Side-chain replacements in a nanobody against a winged helix-turn-helix regulator

The target was a winged helix-turn-helix transcriptional regulator from a Chloroflexota bacterium.

Target sequence: MALPGPGGNGPGEAMAKNAADSPQPGGPPEARIAVGDLVVDRDRFRVTVAHDPAPLTYMEFEALYVIAEARGRVVAYDRIAEALWGGADDDYRARLAVLVSRIRSKLGPAAQHVQNVRQVGYRLAFVPA

Starting nanobody, numbered sequentially along the chain: EVQLVESGGGLVQAGGSLRLSCAASGFTVSRNAMGWYRQAPGKQRVVVASIGIGGYTNYPDSVKGRFTISRDNAKNTVYLQMNSLKPEDTAVYYCAKRSPWSPRSAAHWGQGTQVTVSS

Backbone model:
């Protein structure tokens, strides 16, 4: 279950794997973003790498989606923080870096598609193996 | 289609309170960054409250401690509680859906609600 959480610094829960949901997509095509074998499906709160679910938490999923929604454009660090936390406080860069590191760890080989554009922000773009 | 409808504005004496509402349709408020902005005559529209996807809030110093943004996900509605109002808070208040990758070009706005604070 991936309903928005209350305010504060509480962690999100990992999204449930596909046990209860039919595999057919119900949302519009732009709600599903594919970069190589990485698929981000916002309507189902589901991320797969080569069809295997990646166990992102709610906030990890939302951060990845914010980056992915730009369709290969760079999303500035403070814009990501504004989307996730309503603003960019003094420590937001460190908090964002930790969050992206956790995402990358869970994506395995697909982590290479989550790119840090130094001094600017993050993008999700295909990197050939 | 994305729609935002603000309500709750009006005339209030300094020191008073108002609660603004923003009913959203065409998207889910809890899955988007949302904000309240205001525009006084002859001034630029400026942010006065924001709430991120995770529920964290942010405020400029001019309203911090007086204004509170919140949302009711069941009603798909965003609120702005304004306390200790001052004449300088007089403005048209707008609710907005914010875009994280293009902060100005993809924002969706409501029609606005007038708040007038008399001294």
């Amino acid at each position: 279950m991936a309903l928005p959480g209350p305010g504060g610094n509480g962690p999100g829960e990992a999204m449930a794997k596909n046990a209860a949901d039919s595999p057919q997509p119900g949302g519009p095509p732009e709600a599903r973003i594919a970069v190589g074998d990485l698929v981000v499906d916002r309507d189902r709160f589901r991320v797969t790498v080569a069809h295997d679910p990646a166990p992102l938490t709610y906030m990890e999923f939302e951060a990845l989606y914010v980056i992915a929604e730009a369709r290969g454009r760079v999303v500035a660090y403070d814009r990501i923080a504004e989307a996730l936390w309503g603003g960019a406080d003094d420590d937001y860069r460190a908090r964002l870096a930790v969050l992206v590191s956790r995402i990358r760890s869970k994506l395995g080989p697909a982590a290479q598609h989550v790119q840090n554009v130094r001094q600017v922000g993050y993008r999700l773009a295909f990197v050939p193996a | 289609e994305v729609q935002l409808v603000e309500s709750g504005g009006g005339l209030v004496q300094a020191g008073g309170s108002l609660r603004l509402s923003c009913a959203a349709s065409g998207f889910t408020v809890s899955r988007n960054a949302m904000g309240w902005y205001r525009q006084a005559p002859g001034k630029q529209r400026v942010v006065v409250a924001s709430i991120g996807i995770g529920g964290y809030t942010n405020y400029p110093d001019s309203v911090k401690g007086r204004f509170t943004i919140s949302r009711d996900n069941a009603k798909n509605t965003v609120y702005l509680q304004m306390n200790s109002l001052k004449p300088e808070d007089t403005a048209v208040y707008y609710c907005a859906k914010r875009s994280p990758w293009s902060p100005r070009s993809a924002a969706h706005w409501g029609q606005g609600t007038q708040v007038t604070v008399s001294s």

Every structure here was computed rather than measured, so read each effect on binding as a prediction.

1. Carrying F in place of W at position 101 in CDR3, the binder was predicted to interact more strongly with the target than the starting design did. The start could not be placed reliably, whereas F101 rested against the target's helical E69 and A70. The smaller ring may have suited that surface better. This design became the current lead.

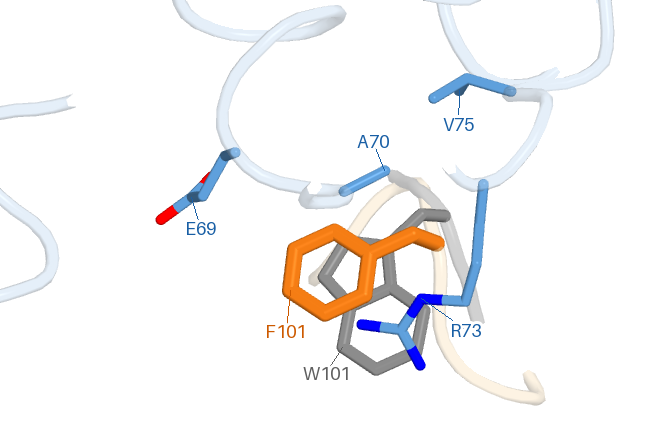
W to F at position 101 near target E69, A70, R73 and V75, with the old side chain gray, the new one orange and target residues blue. In every panel, a dashed line is a polar contact in that particular model; the text follows the consensus of the predictions, so the two can differ.

2. With P to G at position 100 and F to W at position 101, the complex was expected to be far less stable than with the current lead. Binder P100 had lain against target V66, R79 and A83, and F101 against target E69 and A70. The variant had no dependable binding position, and this design alone could not apportion the blame.

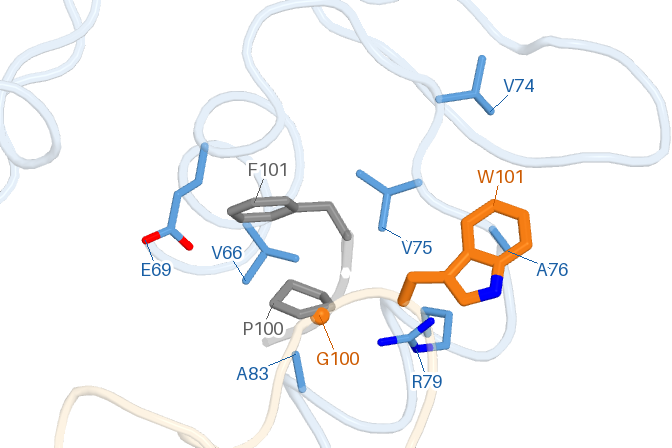
P to G at position 100 and F to W at position 101, overlaid on the lead's pose near target V66, E69, R79 and A83.

3. Of the current lead and a variant with P to I at position 100, the better predicted binder was the lead. Isoleucine met target V75 instead of V66, R79 and A83, and the binder shifted. Its R31 lost a hydrogen bond to the target R42 backbone, its F101 left target E69, and its R104 lost a salt bridge with target D78. Hydrophobic character alone apparently could not substitute for proline's compact ring.

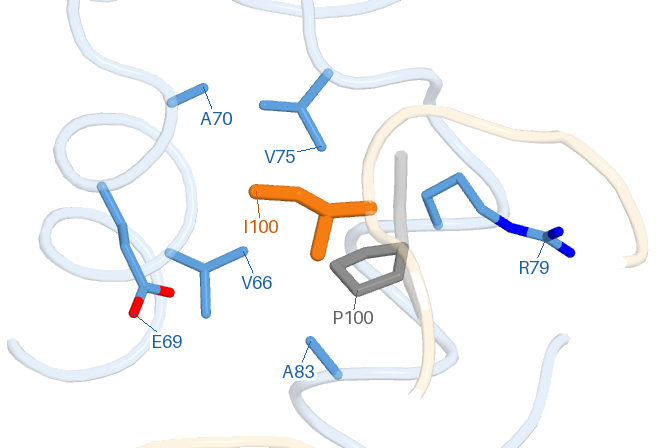
P to I at position 100, with target V66, V75, R79 and A83.

4. Replacing I with G at position 53 and Y with V at position 56, both in CDR2, was likely a large setback for predicted binding. In the lead, binder I53 nestled against target Y58, E62 and A83 and made backbone hydrogen bonds with A83 and L84, while binder Y56 leaned on target W85. No convincing complex emerged afterward, perhaps because so much nonpolar surface was gone, though neither replacement was tested alone.

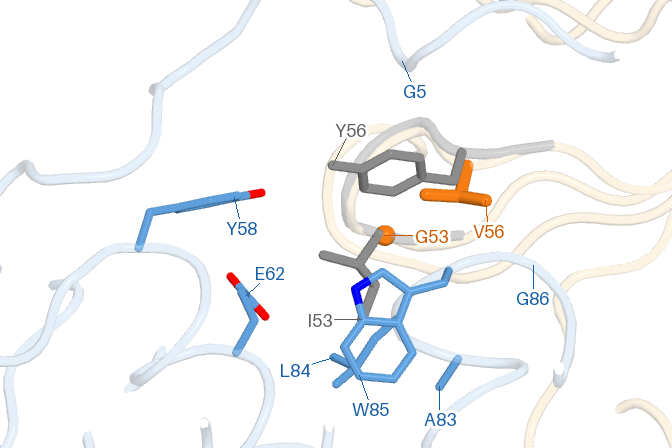
I to G at position 53 and Y to V at position 56, overlaid on the lead's pose near target Y58, E62, A83 and W85.

5. According to the prediction, the variant with R to E at position 104 in CDR3 bound worse than the current lead. The arginine had formed salt bridges with target D78 and E82 and lain against target R79 despite their like charges. Glutamate kept no lasting contact, plausibly because the two acidic residues repelled it. Binder F101 also left target E69, and binder S102 lost its backbone hydrogen bond to target R79.

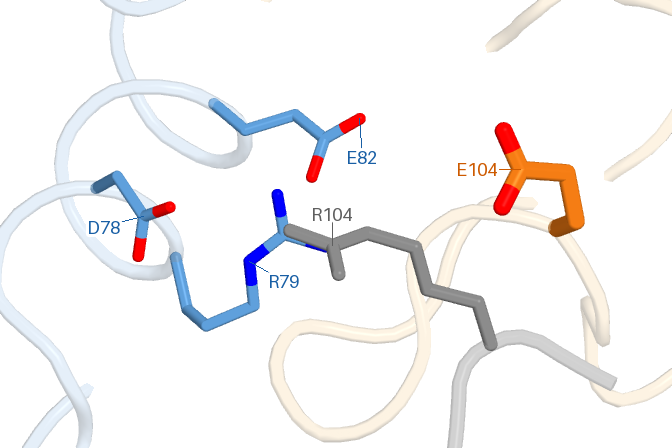
R to E at position 104, with target D78, R79 and E82.

6. Carrying G to F at position 54 in CDR2, the binder formed a far stronger modeled interaction than the current lead. Glycine had offered only a backbone hydrogen bond with target L84. Phenylalanine kept that bond and settled against target Y58, M59, E62, L84 and W85. Covering this largely aromatic and nonpolar patch probably explained the gain, and the design became the current lead.

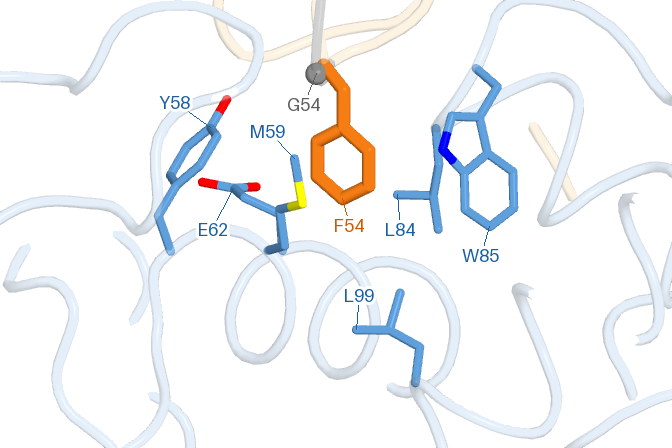
G to F at position 54, with target Y58, M59, E62, L84 and W85.

7. Once the binder acquired R to G at position 31 in CDR1, the complex was predicted to be far less stable than the lead's. The arginine had rested on target R42 and F45, despite the charge of R42, and had hydrogen bonded to the R42 backbone and paired with target E62. Glycine retained only the bond from its own backbone to R42. The binder shifted and its N58 parted from target G87, suggesting that the long side chain had served as an anchor.

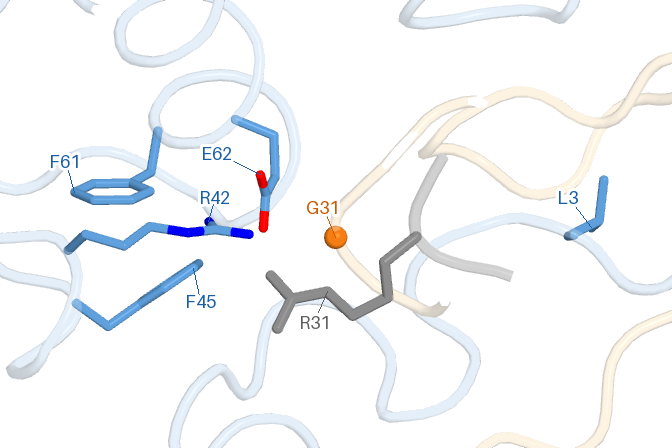
R to G at position 31, with target R42, F45 and E62.

8. Between the current lead and a variant with R to Y at position 31 and F to R at position 101, the prediction favored the lead by far. Tyrosine could not reproduce the salt bridge with target E62, and arginine put a charge where a ring had met target E69, A70 and R73. The variant could not be placed with confidence, and either replacement might have been responsible.

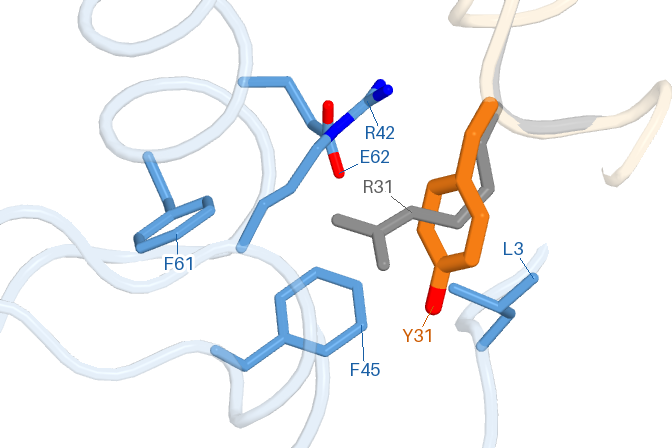
R to Y at position 31, overlaid on the lead's pose near target R42, F45 and E62.

9. I to T at position 51 in CDR2 was a predicted setback relative to the lead. Both residues only grazed target G86, so the contacts did not explain the loss.

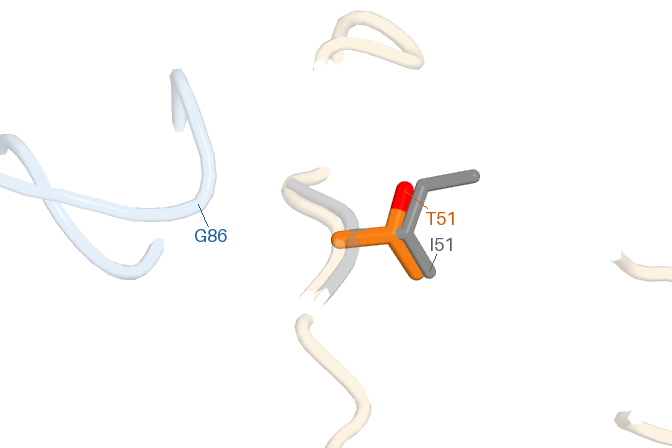
I to T at position 51, with target G86.

10. The variant with only P to G at position 100 was computed to bind far worse than the current lead. Without the ring that had fitted against target V66, R79 and A83, no reliable arrangement remained. Proline restricts the backbone while glycine frees it, so the loop may have lost both shape and packing. This replacement could have been enough to account for the result of design 2.

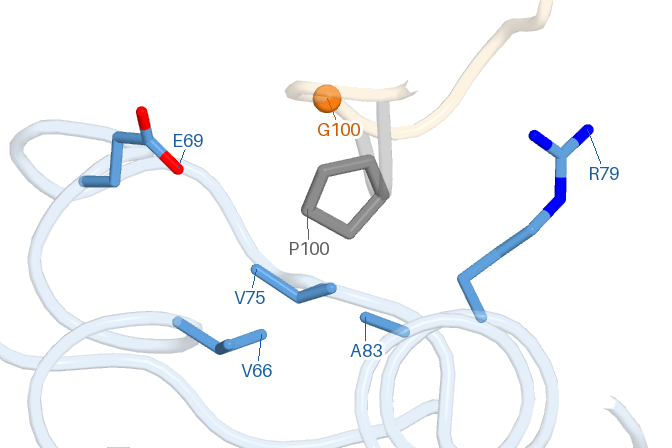
P to G at position 100, overlaid on the lead's pose near target V66, R79 and A83.

11. Carrying S to G at position 105 and A to D at position 107, both in CDR3, the binder had a stronger predicted interaction than the current lead. Neither old residue had held a steady contact; G105 merely brushed target R79, and D107 held none. The binder shifted, however, bringing its P100 onto target V75, while its R104 lost both the nearby like charge of target R79 and the salt bridge with target E82. The benefit may thus have been indirect and could not be assigned to either replacement. Both were kept in the new lead.

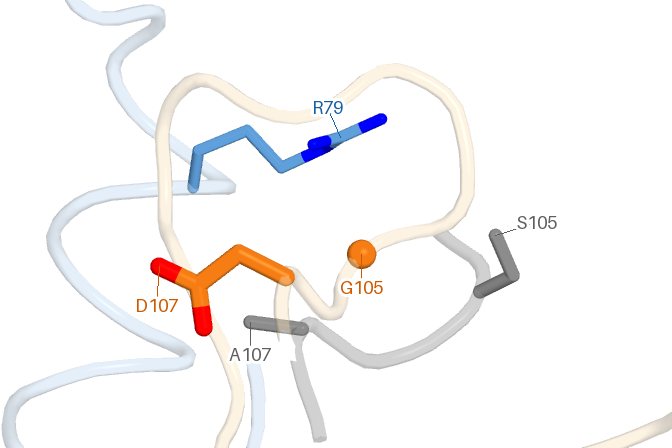
S to G at position 105 and A to D at position 107, with target R79.

12. Given G to Y at position 52 and T to V at position 57 in CDR2, the complex was expected to be far less stable than the lead's. Binder G52 had skimmed the target from E82 to G86, and binder T57 had lightly touched target W85. The variant found no trustworthy fit. Tyrosine may have been too bulky for the space, but its effect was not separated from that of valine.

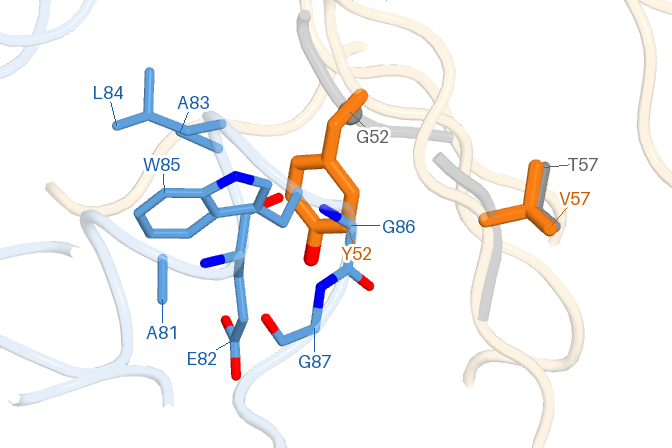
G to Y at position 52 and T to V at position 57, overlaid on the lead's pose near target E82 through G86.

13. Of the current lead and a variant with T to Q at position 28 in CDR1, neither was clearly the better predicted binder. Neither side chain engaged the target steadily. A new contact between binder Y56 and target G5 brought no evident advantage, and the lead was retained.

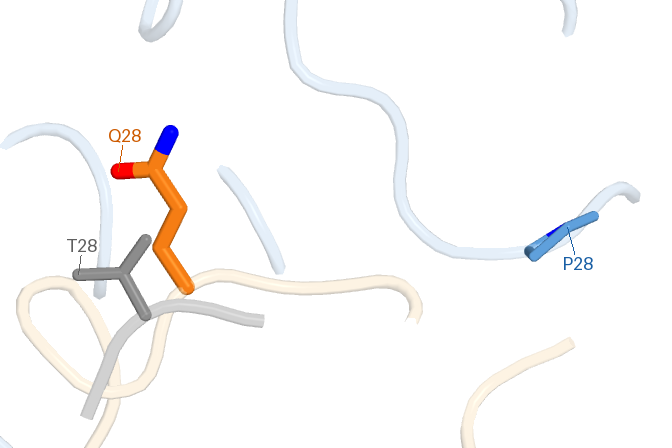
T to Q at binder position 28, with target P28.

14. S to Q at position 99 together with P to E at position 100 was likely a large setback for modeled binding. In the lead, binder S99 only brushed target R79, while binder P100 sat against target V75 and R79. Although glutamate could in principle pair with that arginine, no reliable complex resulted. Losing proline was a plausible cause, given the earlier designs, but glutamine may have contributed.

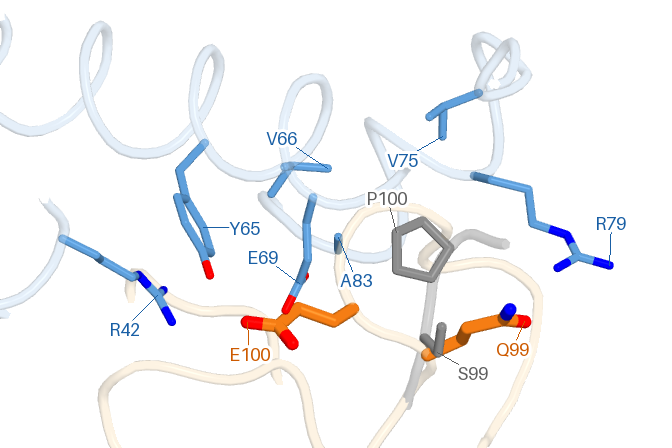
S to Q at position 99 and P to E at position 100, overlaid on the lead's pose near target V75 and R79.

15. According to the prediction, R to G at position 31, now made in the lead from design 11, gave a worse binder. Glycine kept the backbone hydrogen bond to target R42 but lost the packing against R42 and F45, while binder P100 gained a backbone hydrogen bond to target R79. The penalty was smaller than in design 7, perhaps because this lead's arginine had no salt bridge with target E62 to lose.

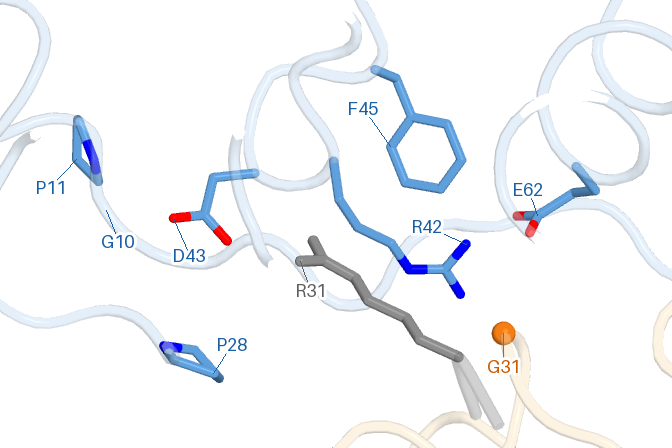
R to G at position 31, with target R42, D43, F45 and E62.

The best was design 11, predicted to bind far better than the start and with a confidently modeled interface. It combined G to F at position 54, W to F at position 101, S to G at position 105 and A to D at position 107.

Final sequence: EVQLVESGGGLVQAGGSLRLSCAASGFTVSRNAMGWYRQAPGKQRVVVASIGIFGYTNYPDSVKGRFTISRDNAKNTVYLQMNSLKPEDTAVYYCAKRSPFSPRGADHWGQGTQVTVSS

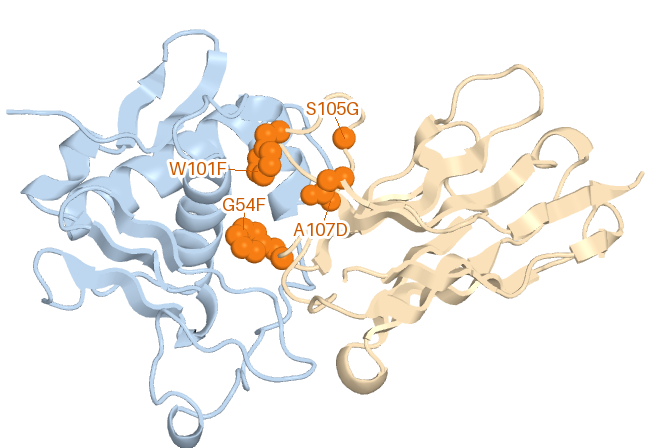
The whole final complex, with the target pale blue, the binder pale orange and side chains that differ from the start as orange spheres.

Against this target, the predictions favored a hydrophobic CDR2, with an aromatic ring at binder position 54 against target Y58, M59, L84 and W85, flanked by binder I53 and Y56 and supported by backbone hydrogen bonds to target A83 and L84. In CDR3 they favored proline at 100 against target V75 and R79, phenylalanine over tryptophan at 101 against target E69 and A70, and the pairing of binder G105 with D107. Arginine was preferred to glycine at 31, beside target R42 and F45. The final interface also included a salt bridge from binder R98 to target E82 and backbone hydrogen bonds from binder S102 and P103 to target R79, though these positions were never varied.

The predictions disfavored replacing binder P100, placing glutamate at 104 near target D78 and E82, and using threonine at 51. They also went against shrinking positions 53 and 56 together, and against combining tyrosine at 52 with valine at 57.